The Sel1 repeat protein from Lachnospiraceae poses a problem of mixed chemistry. Its helices and loops expose aromatic and aliphatic side chains right beside carboxylates and amides, so a binder has to cover the greasy surface without stranding the polar groups. We start from a helical minibinder of 63 residues and compare each mutant with the incumbent, the best design so far. All structures and binding effects here are computed, not measured.

Target sequence: MENIFKMDGEDEYRKGLEQLISNEQYNLRKALCYFCEAAEKQHVEAMFQAGCLYLFGEPQIARNVLKATEYIKMSADAGISIAKDYMAICYLLGIVVEKKEEFAIQLLEENFNSGDTLASYILSDIYQNGCGTINQDEKKSEMYNFIARQNNIPGAEEQFRSILLHNINPTLKK

Starting binder: MSDKEKEKELLEEYEKAVLSGASDEEKAEKYYKFRQMALKNGKDLNYVYSKFELVDYKKLRRQ

Predicted complex (target, then binder):
Amino acid sequence: MENIFKMDGEDEYRKGLEQLISNEQYNLRKALCYFCEAAEKQHVEAMFQAGCLYLFGEPQIARNVLKATEYIKMSADAGISIAKDYMAICYLLGIVVEKKEEFAIQLLEENFNSGDTLASYILSDIYQNGCGTINQDEKKSEMYNFIARQNNIPGAEEQFRSILLHNINPTLKK
Amino acid sequence: MSDKEKEKELLEEYEKAVLSGASDEEKAEKYYKFRQMALKNGKDLNYVYSKFELVDYKKLRRQ
């Protein structure tokens, strides 16, 4: 009889999505309320949605990078690949968390090896110019850019043209 | 213009607004237009947020 278990917070999560997706007047504050309720019940996708609303919900939701990162970190720890990309950017640049550039590379490479194509664009950019303690590596940049282009990541073609210009004239500035 | 071509154009407009430091209201308008077109084209919210993460990353790297 009781053979299918409904995930805790799923009803609240779906209500949040209804506010966010189907609302022609879109009500981000109401969506955030539902996502926070679902997140309190350990709903992982709702944690990510709440975090994103604190980043991109202006003007309805005042930007709050600290709260956003707290929610997104919980989602990343639970294995959400796009949340891990955000946390990697935070570690790379020292946003909210202590800067840990090598750890950021590790997270991005793990995501890349699991099929996350956004990570390929970011890794190509890091290796094209270097980033903090991470040295430039033209071969890695080219390899990651190839994957980003194969997956139609926006900006990957522009990134490729930048790589080509550097190879033809290494003193050429962007 | 096809809906797929319009989706790409809307993302480019959002990126330009973010990188140029447009007002919060203008950024929100372009965000909404891109999101709604992507959803119409069968994309999910994680796809939409991955594009916003990319735009935000580009802004942070230019600083």

## Mutant 1: Y49N

Binder Y49, on helix 3, lies against target F48, Q49 and C52 and hydrogen-bonds to that glutamine. Y49N is predicted to bind far worse than the starting design. The mutant cannot be placed reliably, but asparagine is presumably too short and polar to replace the ring. Tyrosine stays.

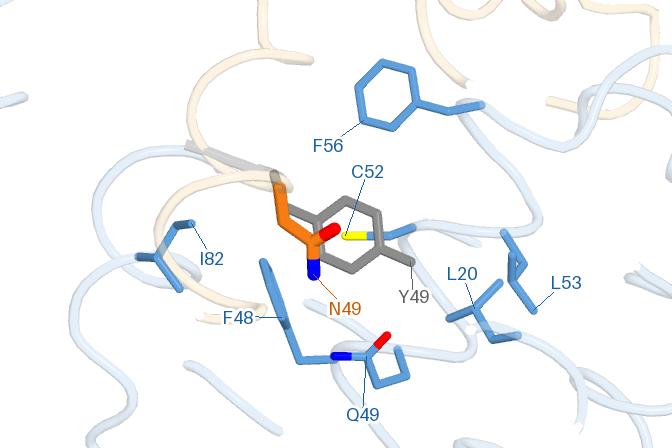
Y49N overlaid on the earlier pose, with the old side chain gray, the new one orange and target residues, including F48, Q49 and C52, blue. In every panel, a dashed line is a polar contact in that particular model; some don't hold up in repeat predictions, and the text doesn't count them.

## Mutant 2: L54V

Further along helix 3, L54 nestles among target L118, Y121 and P154. Introducing L54V severely impairs predicted binding, so leucine stays. There is no trustworthy pose to inspect; my inference is that the shorter, β-branched valine underfills the space and suits the helix poorly.

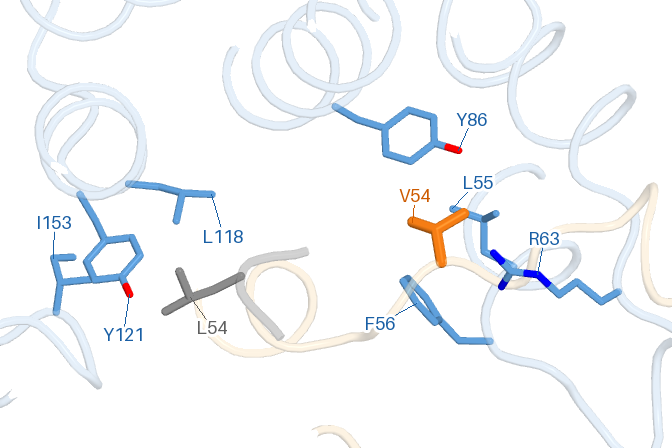
L54V overlaid on the earlier pose, with target L118, Y121 and I153.

## Mutant 3: Y32R

On helix 2, Y32 rests against target Y26. On this prediction, Y32R would make binding much weaker, and it is dropped. The complex has no dependable geometry, so the cost could come from losing the ring or from adding a long cation.

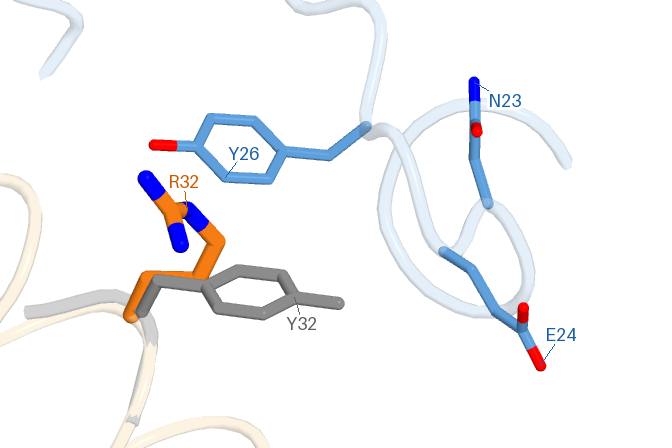
Y32R overlaid on the earlier pose, with target N23, E24 and Y26.

## Mutant 4: D56L

D56, on helix 3, only grazes target R63. D56L comes out as a predicted gain and becomes the incumbent. The leucine meets target Y86, while binder Y32 and Q36 pick up hydrogen bonds to target N23. Trading a little-used carboxylate for nonpolar contact probably helps, though the distant bonds may contribute.

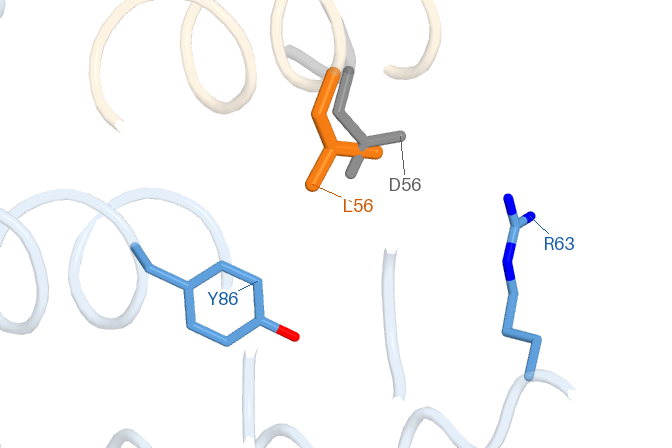
D56L beside target R63 and Y86.

## Mutant 5: Q36S

Q36, on helix 2, now hydrogen-bonds to target N23. In the model, Q36S is a probable impairment, so glutamine stays. Serine finds no lasting partner, and binder Y32 switches its hydrogen bond from target N23 to the backbone of target F56. Serine may simply be too short here.

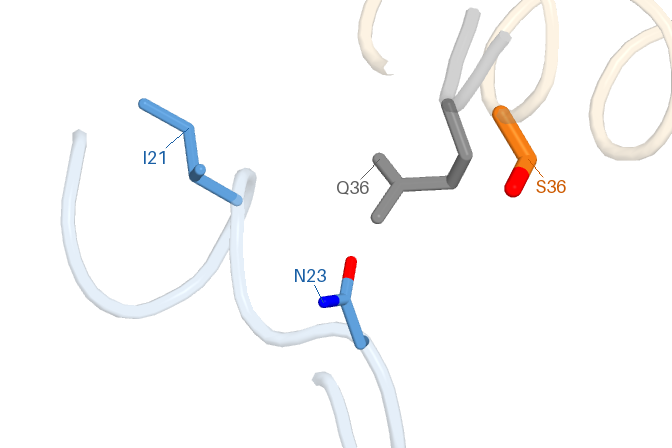
Q36S near target I21 and N23.

## Mutant 6: N46L

N46, early in helix 3, touches target I82. The computed verdict on N46L is sharply reduced binding, and it is rejected. Leucine contacts target F48 instead, and binder K58 loses its hydrogen bond to the backbone of target P154. The helix may sit differently, but these contacts hardly explain so large a loss.

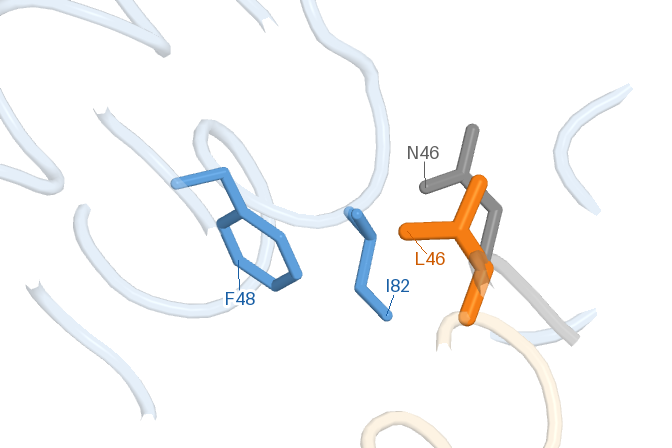
N46L with target F48 and I82.

## Mutant 7: L45R

Its neighbor L45 leans on target L20. Against the incumbent, L45R is predicted to be far worse and is discarded. Arginine reaches target L17, while binder Y32 and Q36 lose their hydrogen bonds to target N23, and binder R35 its bond to the target L20 backbone. A bulky charge in this aliphatic patch plausibly unsettles helix 2.

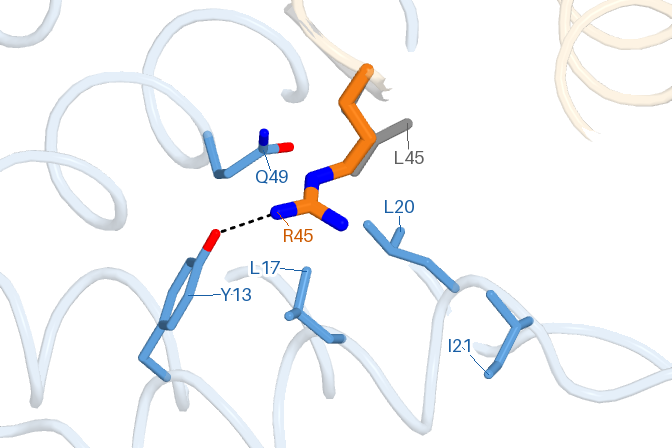
L45R among target L17, L20, I21 and Q49.

## Mutant 8: E53I

E53, in the middle of helix 3, lies against target I82 and Y86, close to the like charge of target D85. E53I improves predicted binding and is carried forward with D56L. Isoleucine engages target F48, F56 and L118. The change probably both relieves repulsion and fills a hydrophobic space, effects this mutant cannot separate.

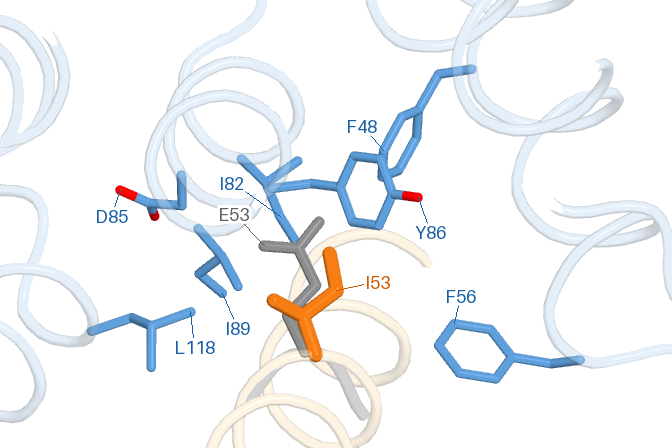
E53I with target F48, F56, D85 and L118.

## Mutant 9: L45S

Back at L45, which still touches target L20, the replacement is serine. On this prediction, L45S would make binding about the same, so leucine remains. Serine hydrogen-bonds to target Q49, perhaps offsetting the lost packing. That suggests arginine's trouble was its bulk or charge, although the background now includes E53I.

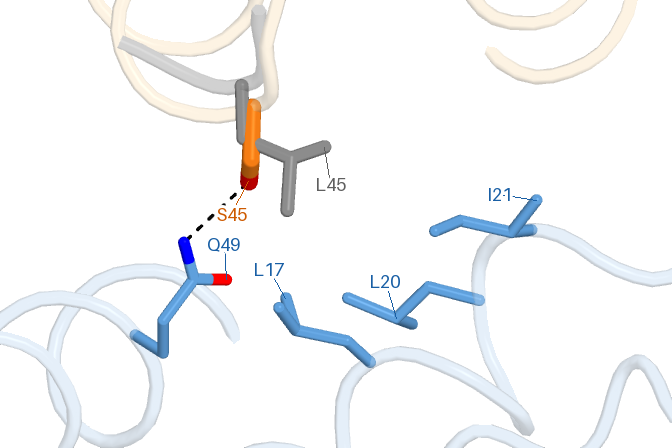
L45S near target L20 and Q49.

## Mutant 10: Y31R

Y31, on helix 2, makes only glancing contact with target Y26. Y31R registers as a computed gain and joins the incumbent. Arginine lies along target F56, forms a salt bridge with target E58 and hydrogen-bonds to the backbone of both. This polar anchor apparently outweighs the contact lost between binder L56 and target Y86.

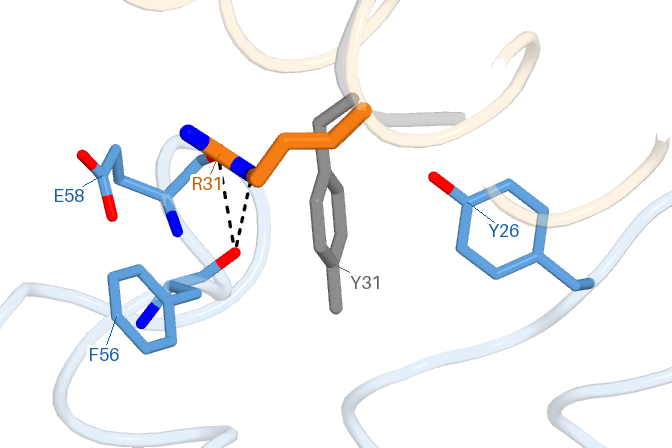
Y31R with target Y26, F56 and E58.

## Mutant 11: L54M

L54 still sits among target L118, Y121 and P154. L54M is modelled as a probable wash and is not kept. Methionine touches the same residues; binder R35 gains a hydrogen bond to target Y26 as binder K58 loses its bond to target P154. Methionine seems to have the reach that valine lacks.

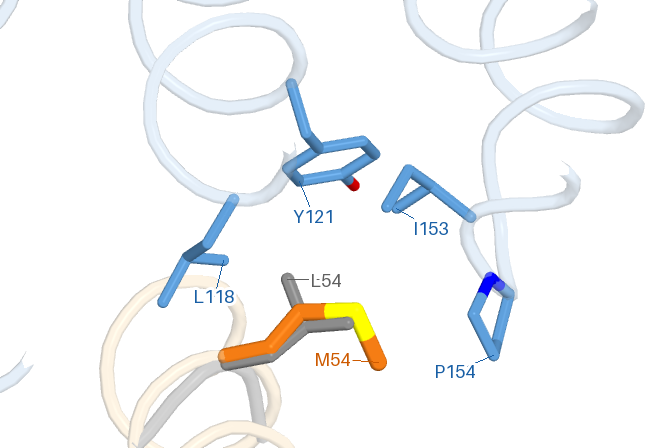
L54M among target L118, Y121 and P154.

## Mutant 12: Q36K

Lysine now replaces Q36, the hydrogen-bond partner of target N23. The predicted verdict on Q36K is essentially unchanged binding, and glutamine stays. Like serine, lysine holds no persistent contact, so the missing bond alone cannot explain serine's loss. A long, helix-friendly side chain may matter more.

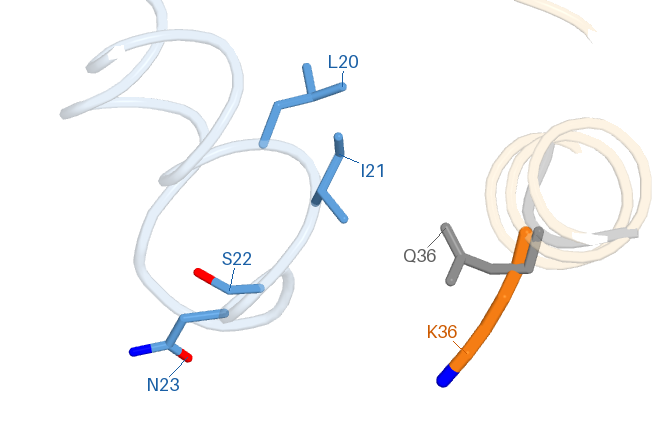
Q36K beside target I21, S22 and N23.

## Mutant 13: R31F

Binder R31 grips the backbone of target F56 and E58 and pairs with the latter's carboxylate. R31F is predicted to bind worse than the incumbent, so arginine stays. Phenylalanine still touches target F56, but the polar bonds vanish and packing shifts along helix 3. With tyrosine also inferior, charge and hydrogen-bond donors look like the useful features.

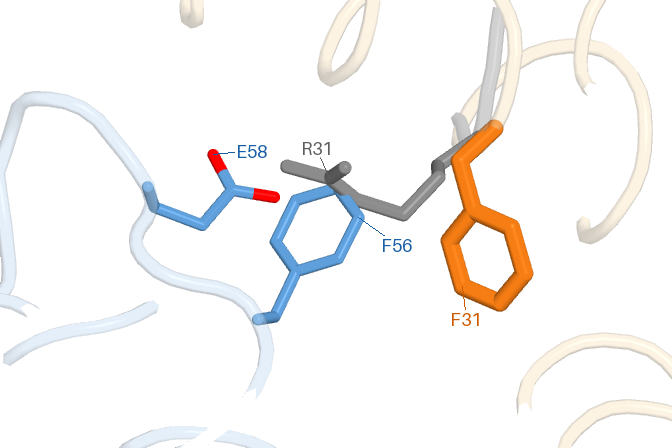
R31F with target F56 and E58.

## Mutant 14: F52W

F52, on helix 3, meets target F56. Introducing F52W has no clear effect on predicted binding, and the incumbent stands. Tryptophan keeps that contact, while binder Y49 exchanges its own contact with target F56 for a hydrogen bond to target Q49. Either ring seems sufficient.

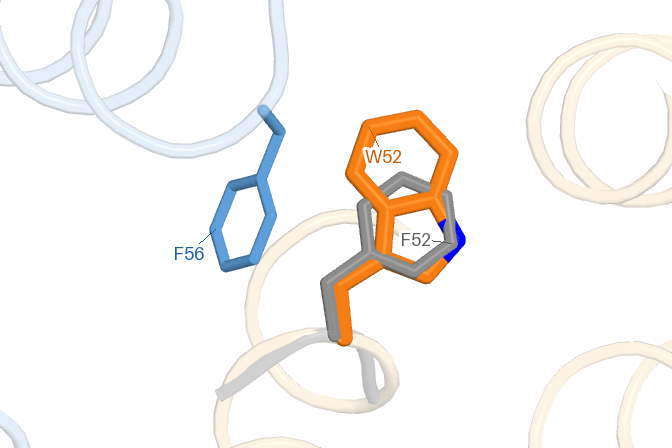
F52W against target F56.

## Mutant 15: Y32S

Binder Y32 now hydrogen-bonds to the backbone of target N23 as well as touching target Y26. By this calculation, Y32S would make little difference to binding, and it is not adopted. Serine makes no stable contact, and binder Q36 lets go of target N23. The ring appears dispensable in this background.

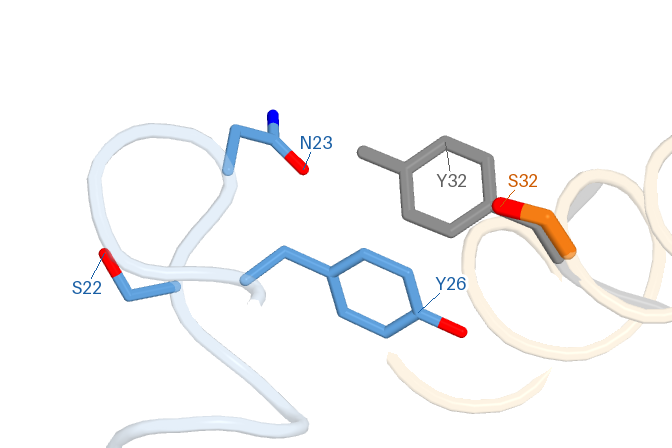
Y32S near target S22, N23 and Y26.

## Mutant 16: Y32A

Alanine is next to replace Y32 beside target N23 and Y26. Y32A computes as neutral, leaving tyrosine in place. The methyl group still touches target Y26, though binder Q36 again loses its bond. The earlier Y32R loss may reflect arginine itself, or a starting design that depended more on this ring.

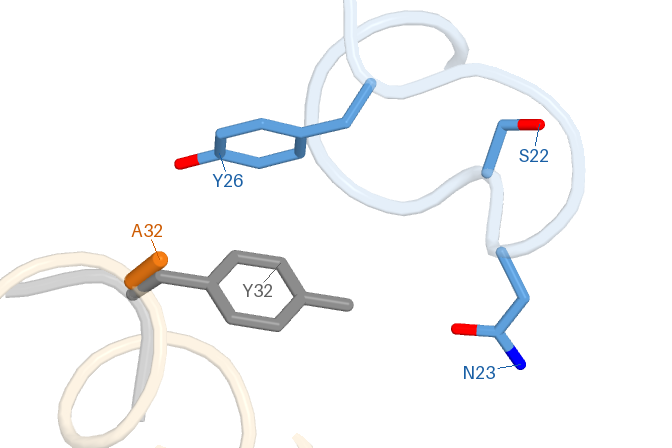
Y32A near target S22, N23 and Y26.

## Mutant 17: E15F

E15, on helix 1, has no regular partner on the target. E15F is predicted to be a wash and is set aside. Phenylalanine finds no partner either, and binder L39 slips off target I21. Added hydrophobic surface presumably earns nothing where it cannot be buried.

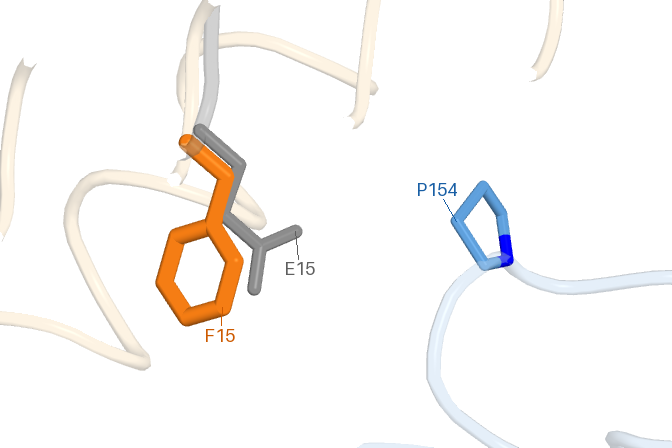
E15F with target P154.

## Mutant 18: R31K

Lysine takes the place of R31, which holds target F56 and E58. The computed verdict on R31K is much the same binding, so arginine is retained. Lysine preserves the salt bridge and the interactions with target F56, but not the backbone bond to target E58; binder N46 also leaves target I82. A long cation seems to be the main requirement.

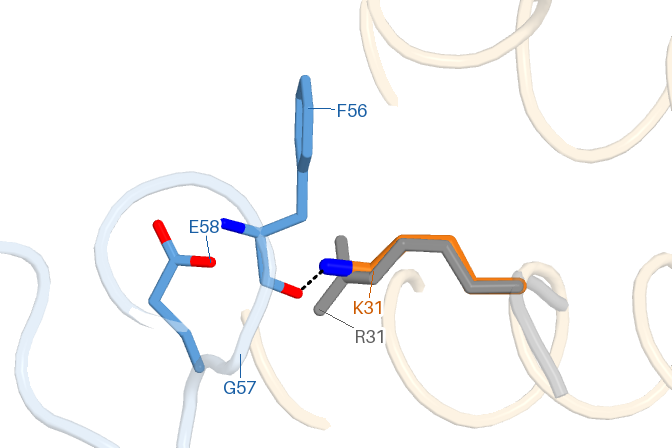
R31K with target F56, G57 and E58.

## Mutant 19: L54W

L54W puts a much larger side chain where leucine meets target L118, Y121 and P154. It is predicted to be roughly equivalent to the incumbent, which stays. Tryptophan contacts target L118, Y121 and I122, while binder L11 loses target P154, and binder Y57 and K58 lose target Y121. The ring probably gains about as much as it displaces.

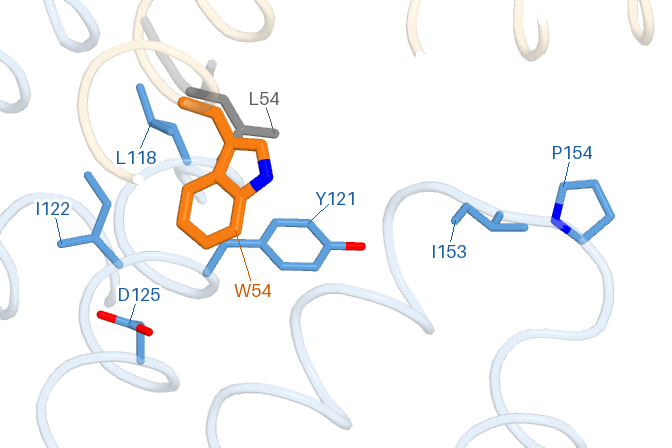
L54W among target L118, Y121, I122 and P154.

## The resulting design and what the target wants

The best design overall is Y31R/E53I/D56L, with a confidently modelled interface and far better predicted binding than the start.

Final binder: MSDKEKEKELLEEYEKAVLSGASDEEKAEKRYKFRQMALKNGKDLNYVYSKFILVLYKKLRRQ

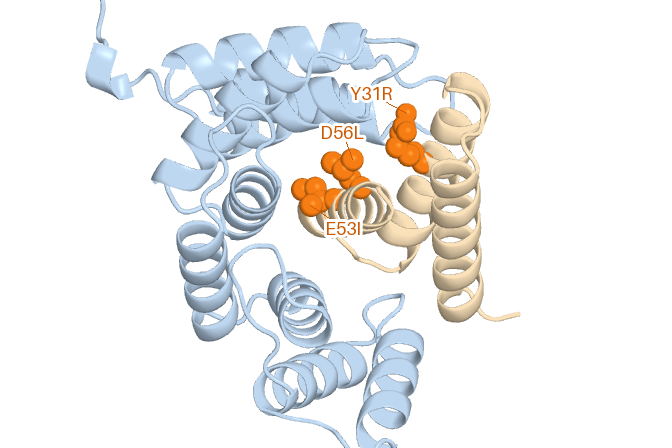
The final complex, with the target pale blue, the binder pale orange and the Y31R/E53I/D56L side chains as orange spheres.

The predictions favor a largely hydrophobic face on binder helix 3. That means an aromatic ring at 49 against target F48 and C52, either phenylalanine or tryptophan at 52, and aliphatic residues rather than acids at 53 and 56, both of which end up against target F56. Position 54 needs the reach of leucine, methionine or tryptophan toward target L118 and Y121. Binder Y57 and R61 bond to target D125, and binder L60 covers target L93 and I95, but none of these is tested.

On helix 2, the predictions favor arginine or lysine at 31, facing target E58, and a long polar residue at 36. Small residues are tolerated at binder positions 32 and 45 in the later designs. The changes to avoid are those with the largest predicted losses: arginine at 32 or 45, leucine in place of the polar N46, asparagine at 49 and valine at 54.